The binder covered a mostly helical surface of the bacterial ribonuclease VapC, where a leucine-rich hydrophobic patch lay among acidic side chains and a pair of arginines. All structures here were computed, and every verdict on binding is a prediction drawn from them, not a measurement.

Target sequence: MRAVLDASALLALLLDEPGAQRVEEALAEGAAISAVNLAEALSKLAERGGDPKGVRDRLKREGILGEVLVVFPFTEEDALGVARLRPLTRSLGLSLGDRACLALAQRLNLPALTADASWGALSLGVAVEVVR

Starting binder, a 118-residue nanobody numbered sequentially along its chain: QVKLEESGGGLVQAGGSLRLSCAASGSTSSINLMGWFRQAPGKEREFVADINARRDKTYYADSVKGRFTIYRDNYKNTVYLQMNSLKPEDTAVYYCNAFIFRGVKDYWGQGTQVTVSS

This is the structural model for those sequences.
């Protein structure tokens, strides 16, 4: 498994934005995403007039969602990880969803893949890769 | 660009069979899913079936499961829908769809009419 995606990384691919190719390459090697970050990405599609159920269903039928991109539930352990990250990430204003991604990356011992360049300033012991 | 061309529609009696074809041309190597939707007059377009590029995953709407079968020939870039045990409720315009994951892109055919008489 290559990396844990945040919502911005998944959206870069879904919206064909800069960084989409890097995300697609990571998916080909296998990736993980928190259900929280999947919810954020699908919510953004809905706000832009998209069809989140249709996209989710087709990603599953294609064999991407659930096989190549593994969705992890948000657990009590993740909740503790998110809480511990709050004081360490407050200066960057990272959301609960951003910290869910980082918490999952920490416990899986995988880099976090993001389209948000501000994550490059993090010093958390988890590798961060910015796709843009 | 992906262009889709449907064929095989027509008039058939209830209990009969039809086979729809949809040939894709253009940038076909990027297509992740091919499939069929249908729309009856005054109703919303609804999903019927699809198949992925690797042909190891197929999906069917509950209303057609067990009666319809989808196949894909990657050399011809063509998807087929075998429709058996047709019912008047299956009467609709059937649209071929090609879906590309990157960019959430949908391409649609012009539609082919299927009419099932009782």
């Amino acid at each position: 498994m290559r990396a844990v995606l945040d919502a911005s990384a998944l959206l870069a691919l879904l919206l064909d934005e800069p960084g989409a190719q890097r995300v697609e390459e990571a998916l080909a090697e296998g990736a993980a995403i928190s259900a929280v970050n999947l919810a954020e990405a699908l919510s953004k599609l809905a706000e832009r007039g998209g069809d989140p159920k249709g996209v989710r269903d087709r990603l599953k039928r294609e064999g991407i969602l659930g096989e190549v991109l593994v969705v992890f539930p948000f657990t009590e352990e993740d909740a503790l990880g998110v809480a511990r990250l709050r004081p360490l990430t407050r200066s960057l204003g990272l959301s609960l969803g951003d910290r869910a991604c980082l918490a999952l990356a920490q416990r899986l011992n995988l880099p976090a893949l993001t389209a948000d360049a501000s994550w490059g300033a993090l010093s958390l012991g988890v590798a961060v890769e910015v796709v843009r | 660009q992906v262009k889709l061309e449907e064929s095989g529609g027509g008039l058939v009696q209830a209990g009969g069979s039809l086979r729809l074809s949809c040939a894709a041309s253009g940038s076909t190597s990027s297509i992740n899913l091919m499939g069929w939707f249908r729309q009856a007059p005054g109703k919303e377009r609804e999903f019927v079936a699809d198949i992925n590029a690797r042909r190891d995953k197929t999906y069917y709407a509950d209303s057609v499961k067990g009666r319809f079968t989808i196949y894909r020939d990657n050399y011809k870039n063509t998807v087929y829908l075998q429709m058996n045990s047709l019912k008047p409720e299956d009467t609709a315009v059937y649209y071929c769809n090609a879906f590309i994951f990157r960019g959430v892109k949908d391409y649609w055919g012009q539609g082919t009419q299927v009419t099932v008489s009782s």

At the start, the binder's CDR3 lay against target Leu13, Leu14 and their hydrophobic neighbours, with salt bridges to Asp16, Glu24 and Arg58. CDR1, CDR2 and framework Phe47 met the target between Arg58 and Glu67. Each round edited the best design so far, called the parent sequence.

Round 1 introduced S30R+R55G+V104G, predicted to give a far worse binder. The variant could not be placed reliably on the target. Binder Ser30 and Arg55 had made no lasting contact, whereas Val104 had rested against target Leu14 and Val55 and shared a backbone hydrogen bond with Leu14. Glycine plausibly removed that packing and loosened the loop, though its effect was not isolated.

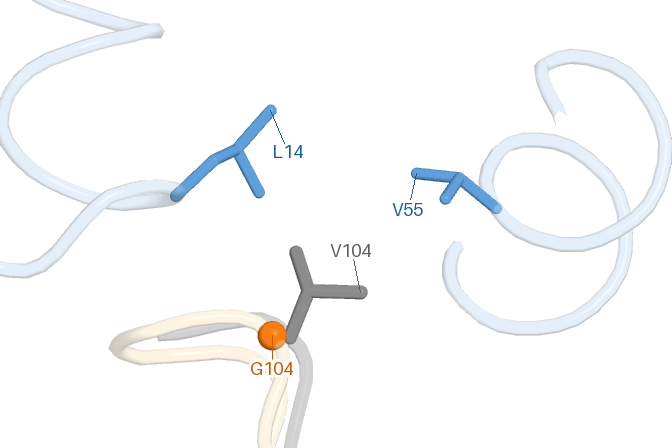
V104G beside target Leu14 and Val55, with the old side chain in gray, the new in orange and target residues in blue. In every panel, a dashed line is a polar contact in that particular model; the description keeps to bonds found in a majority of the models.

In round 2, L33D was predicted to make the binder less potent than the parent sequence. Binder Leu33 had lain against target Arg58 and Glu62. Aspartate still touched Glu62 but brought two negative charges together, a likely source of repulsion. Binder Asn97 gained a hydrogen bond to target Arg58, while binder Gly103 lost its backbone bond to Leu14.

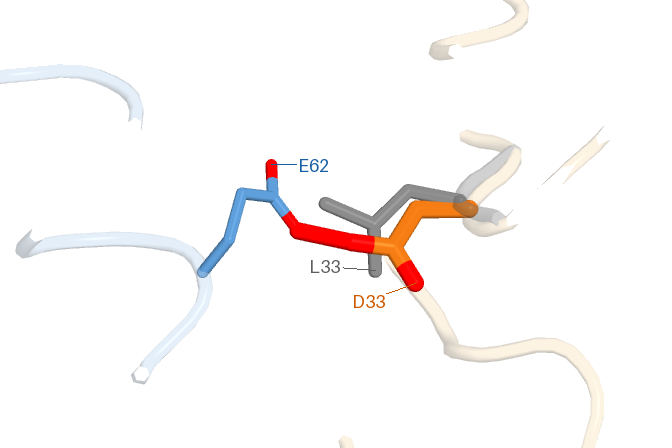
L33D near target Glu62, with the old binder superimposed on the new pose.

Modelled affinity after K57D+G103N, in round 3, stood below that of the parent sequence, and no dependable binding pose emerged. Binder Lys57 had paired with target Glu67, which aspartate could repel. Binder Gly103 had hydrogen-bonded to the backbone of target Leu13 and Leu14, a close approach that a side chain could hinder. Either replacement might have been responsible.

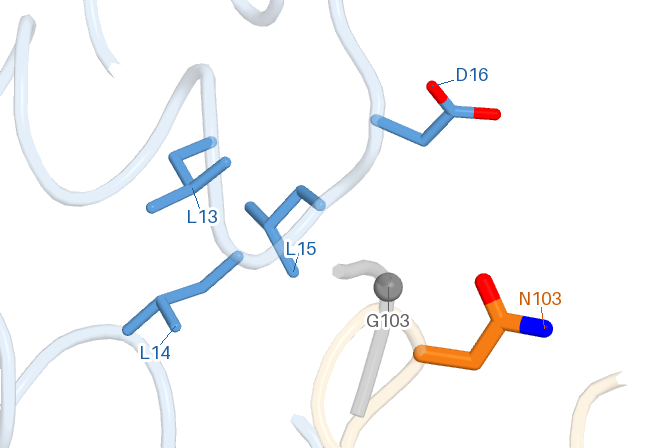
G103N beside target Leu13, Leu14, Leu15 and Asp16.

Round 4 set the V104L variant against the parent sequence, and its predicted binding was superior. Leucine kept valine's backbone bond to target Leu14 and its contacts with Leu14 and Val55, and also reached Leu45. The extra carbon probably filled this hydrophobic patch more completely. V104L was carried forward.

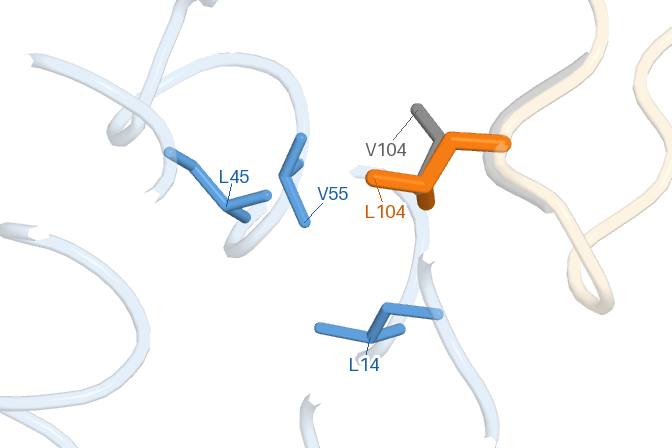
V104L among target Leu14, Leu45 and Val55.

In round 5, the D50H+N52D+L104F change greatly decreased the binder's computed affinity. His50 lost the salt bridge to target Arg61, and Asp52 gave up asparagine's contact with target Glu62, perhaps through repulsion. Phe104 lay against target Val55, Arg58 and Leu59, abandoning Leu45 and the backbone bond to Leu14. The ring may have been too bulky for leucine's place, but the three effects could not be separated.

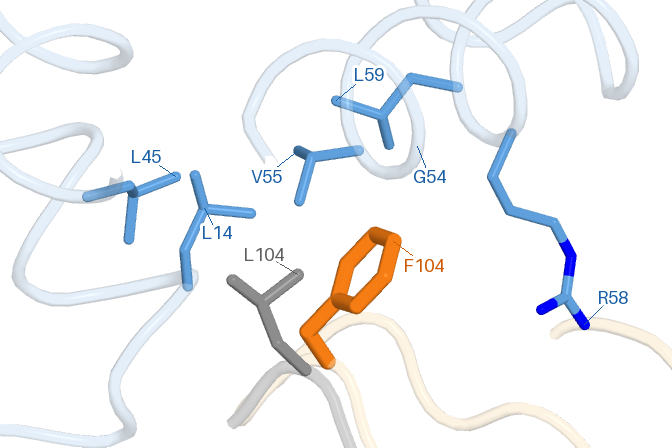
L104F with target Leu14, Leu45, Val55, Arg58 and Leu59.

Round 6 put N52S+K57R in the binder, with predicted binding on par with the parent sequence. The shorter Ser52 only grazed target Arg61 and Glu62, while Arg57 preserved the salt bridge to target Glu67 and touched Gly63. Both replacements may have been tolerated, or small effects may have cancelled. Neither was kept.

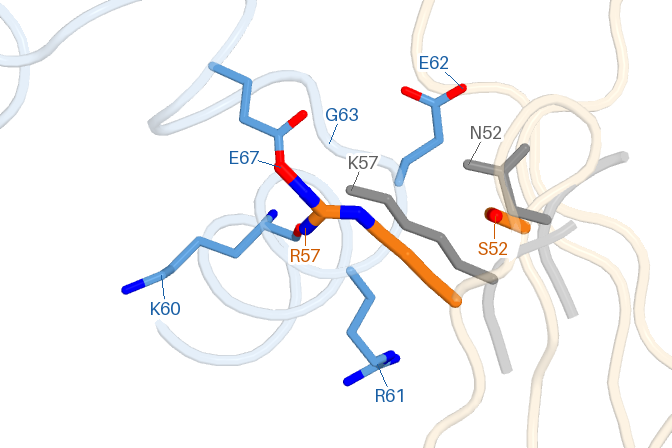
N52S+K57R near target Arg61, Glu62, Gly63 and Glu67.

Round 7 brought R102V+L104M+D106Q, a far worse binder by prediction. Val102 could not form arginine's salt bridges to target Asp16 and Glu24, Met104 no longer reached target Leu45, and Gln106 offered target Arg58 a hydrogen bond in place of a salt bridge. Lost charge pairing along CDR3 was a plausible cause, with poorer hydrophobic fit possibly adding to it.

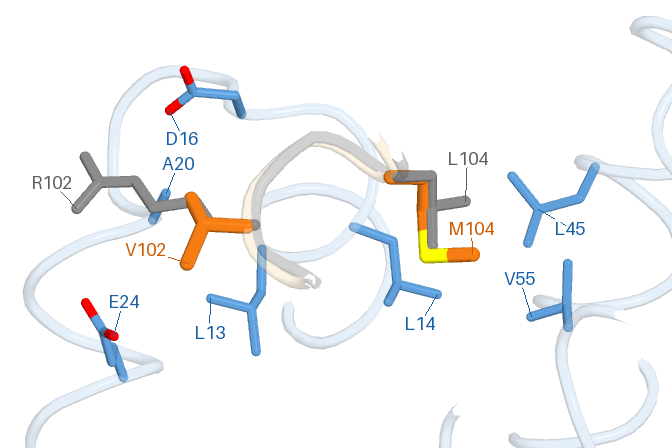
R102V+L104M with target Leu13, Leu14, Asp16, Glu24, Leu45 and Val55.

In round 8, F101V+K105I was predicted to render the binder more potent than the parent sequence. Val101 touched target Leu13, Leu59 and Ile64 just as phenylalanine had, so those contacts did not require a ring. Ile105 gave up lysine's salt bridge to target Asp16 and found no stable partner. The contacts did not explain the gain, and neither replacement was tested alone. Both were carried forward.

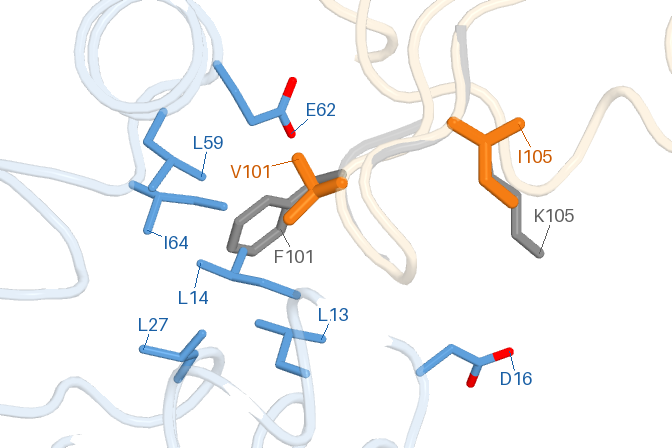
F101V+K105I with target Leu13, Asp16, Leu59 and Ile64.

Computed affinity after N52K+R102Y, in round 9, fell far below that of the parent sequence. Lys52 retained asparagine's contacts with target Glu62, although binder Asn32 lost its hydrogen bond to that residue. Tyr102 touched target Leu13 and hydrogen-bonded to Glu24, but being neutral it could not replace the salt bridges to Asp16 and Glu24. That loss seemed the likelier cause, though Lys52 may have contributed.

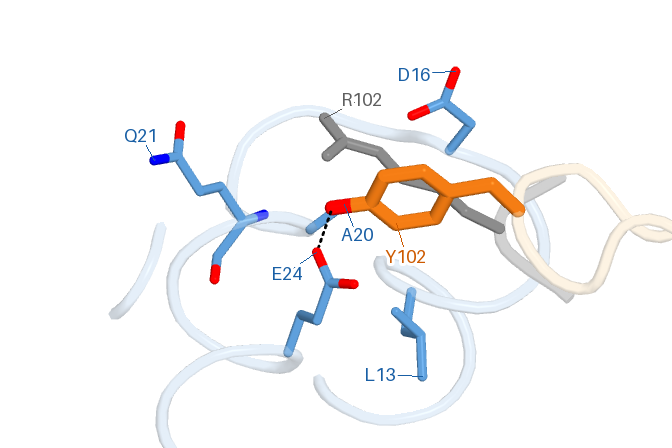
R102Y beside target Leu13, Asp16, Ala20, Gln21 and Glu24.

Round 10 compared the R102N variant with the parent sequence, and its modelled binding was inferior. Asparagine kept only the contact with target Leu13, losing Ala20 and the salt bridges to Asp16 and Glu24. This single replacement isolated position 102 and suggested that the acidic site suited a long, positively charged side chain able to reach both carboxylates.

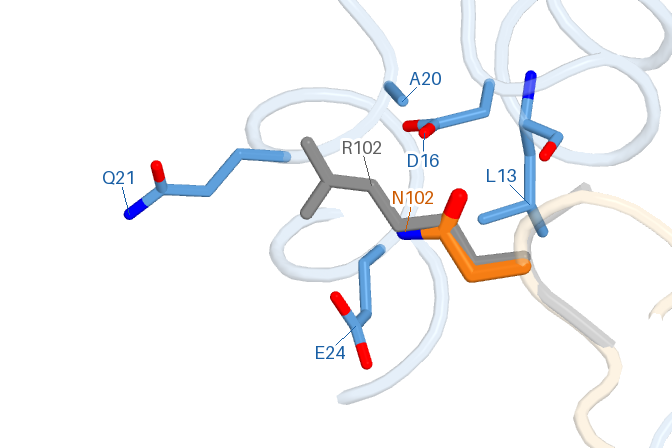
R102N beside target Leu13, Asp16, Ala20, Gln21 and Glu24.

In round 11, the T28I change lowered the binder's predicted affinity. Neither threonine nor isoleucine at this CDR1 position held a contact with the target. Nearby, binder Ile31 gained contacts with target Glu24, Glu62 and Ile64, while binder Asn32 let go of Glu62 and binder Phe47 of Arg61. An indirect shift of the loop may have been the cause.

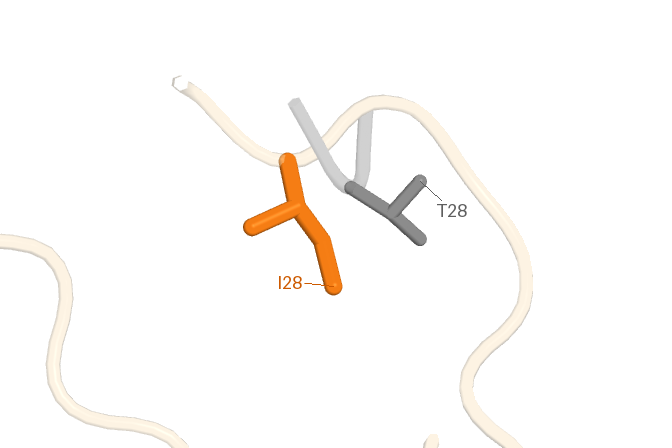
T28I, with the old binder superimposed on the new pose and no target residue close enough to draw.

Round 12 placed N32H+N52K in the binder, with binding expected to be far poorer than for the parent sequence. Both asparagines had hydrogen-bonded to target Glu62, Asn52 to its backbone. The larger side chains may have crowded that site, but the variant's position on the target was too uncertain to show new contacts.

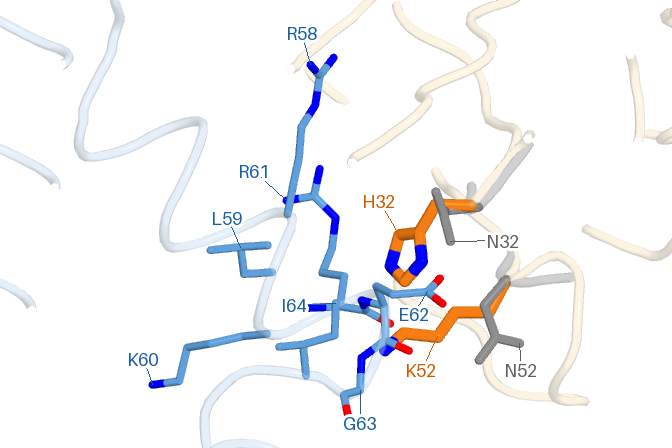
N32H+N52K near target Arg61, Glu62 and Gly63, with the variant superimposed on the earlier design's pose.

Round 13 introduced S30R+N52Q+D56G, predicted to give a better binder. Gln52 kept the contacts with target Glu62 and added a hydrogen bond to the backbone of Arg61, as did binder Tyr59. Binder Lys57 lost its contacts with target Gly63 and Glu67, and positions 30 and 56 had no lasting partner before or after. The longer amide's reach was the most direct explanation, although indirect effects of the other replacements remained possible. All three were carried forward.

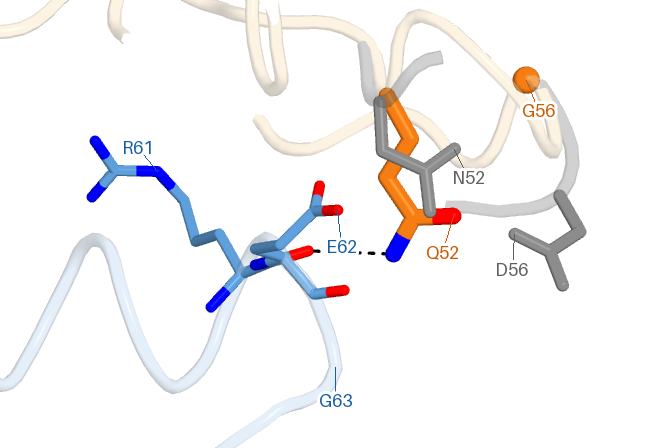
N52Q+D56G near target Arg61, Glu62 and Gly63.

In round 14, Q52H+G103Q was predicted to leave the binder far less potent than the parent sequence. His52 hydrogen-bonded to target Glu62 but no longer to the backbone of Arg61. Gln103 touched target Asp16 but lost the backbone bond to Leu13, and binder Val101 came away from target Leu59 and Ile64. A side chain at 103 may have displaced CDR3, though the histidine could have shared the blame.

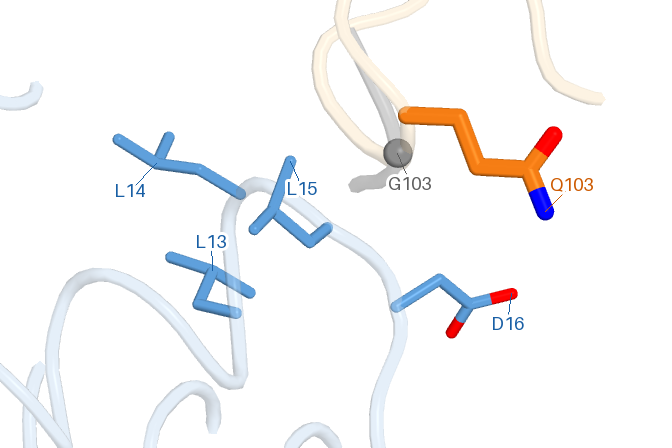
G103Q beside target Leu13, Leu14, Leu15 and Asp16.

Modelled affinity after G103L, in round 15, stood far below that of the parent sequence. Leucine gained contacts with target Leu15 and Asp16, yet the backbone bond to Leu13 disappeared again. Binder Val101 also lost target Leu59, and binder Arg102 lost Ala20. Together with the asparagine and glutamine variants, this single replacement suggested that glycine's small size or backbone freedom let the loop sit close to the target.

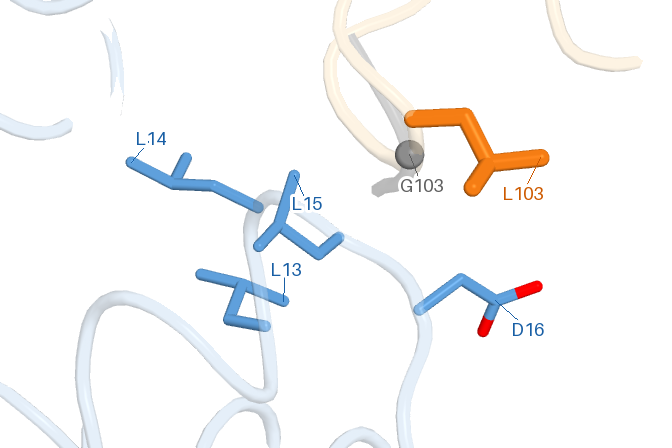
G103L beside target Leu13, Leu14, Leu15 and Asp16.

The best design came from round 13 and carried S30R+N52Q+D56G+F101V+V104L+K105I. It was predicted to bind far better than the starting nanobody, and its interface was modelled with confidence.

Final sequence: QVKLEESGGGLVQAGGSLRLSCAASGSTSRINLMGWFRQAPGKEREFVADIQARRGKTYYADSVKGRFTIYRDNYKNTVYLQMNSLKPEDTAVYYCNAFIVRGLIDYWGQGTQVTVSS

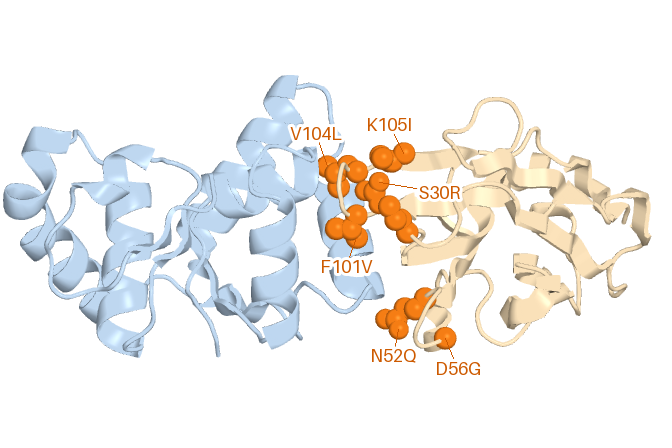
The whole final complex, with the target in pale blue, the binder in pale orange and side chains that differ from the start as orange spheres.

Against this target, the predictions favored a close-fitting CDR3. That meant a hydrophobic residue at 101 facing target Leu59 and Ile64, where valine sufficed; arginine at 102 for target Asp16 and Glu24; glycine at 103 for backbone bonds to target Leu13 and Leu14; and leucine at 104 to reach target Leu45. Binder Asp106 paired with target Arg58, whereas the salt bridge from 105 was dispensable.

Around target Arg61 and Glu62, the favored binder offered neutral amides at 32 and 52, leucine at 33 and aspartate at 50, supported by Phe47 and Tyr59. Single replacements argued against an acid at 33, a short neutral residue at 102, a bulky side chain at 103 and isoleucine at 28. Combined replacements cast less certain doubt on histidine at 32, 50 or 52, a charge at 52, and glycine, methionine or phenylalanine at 104.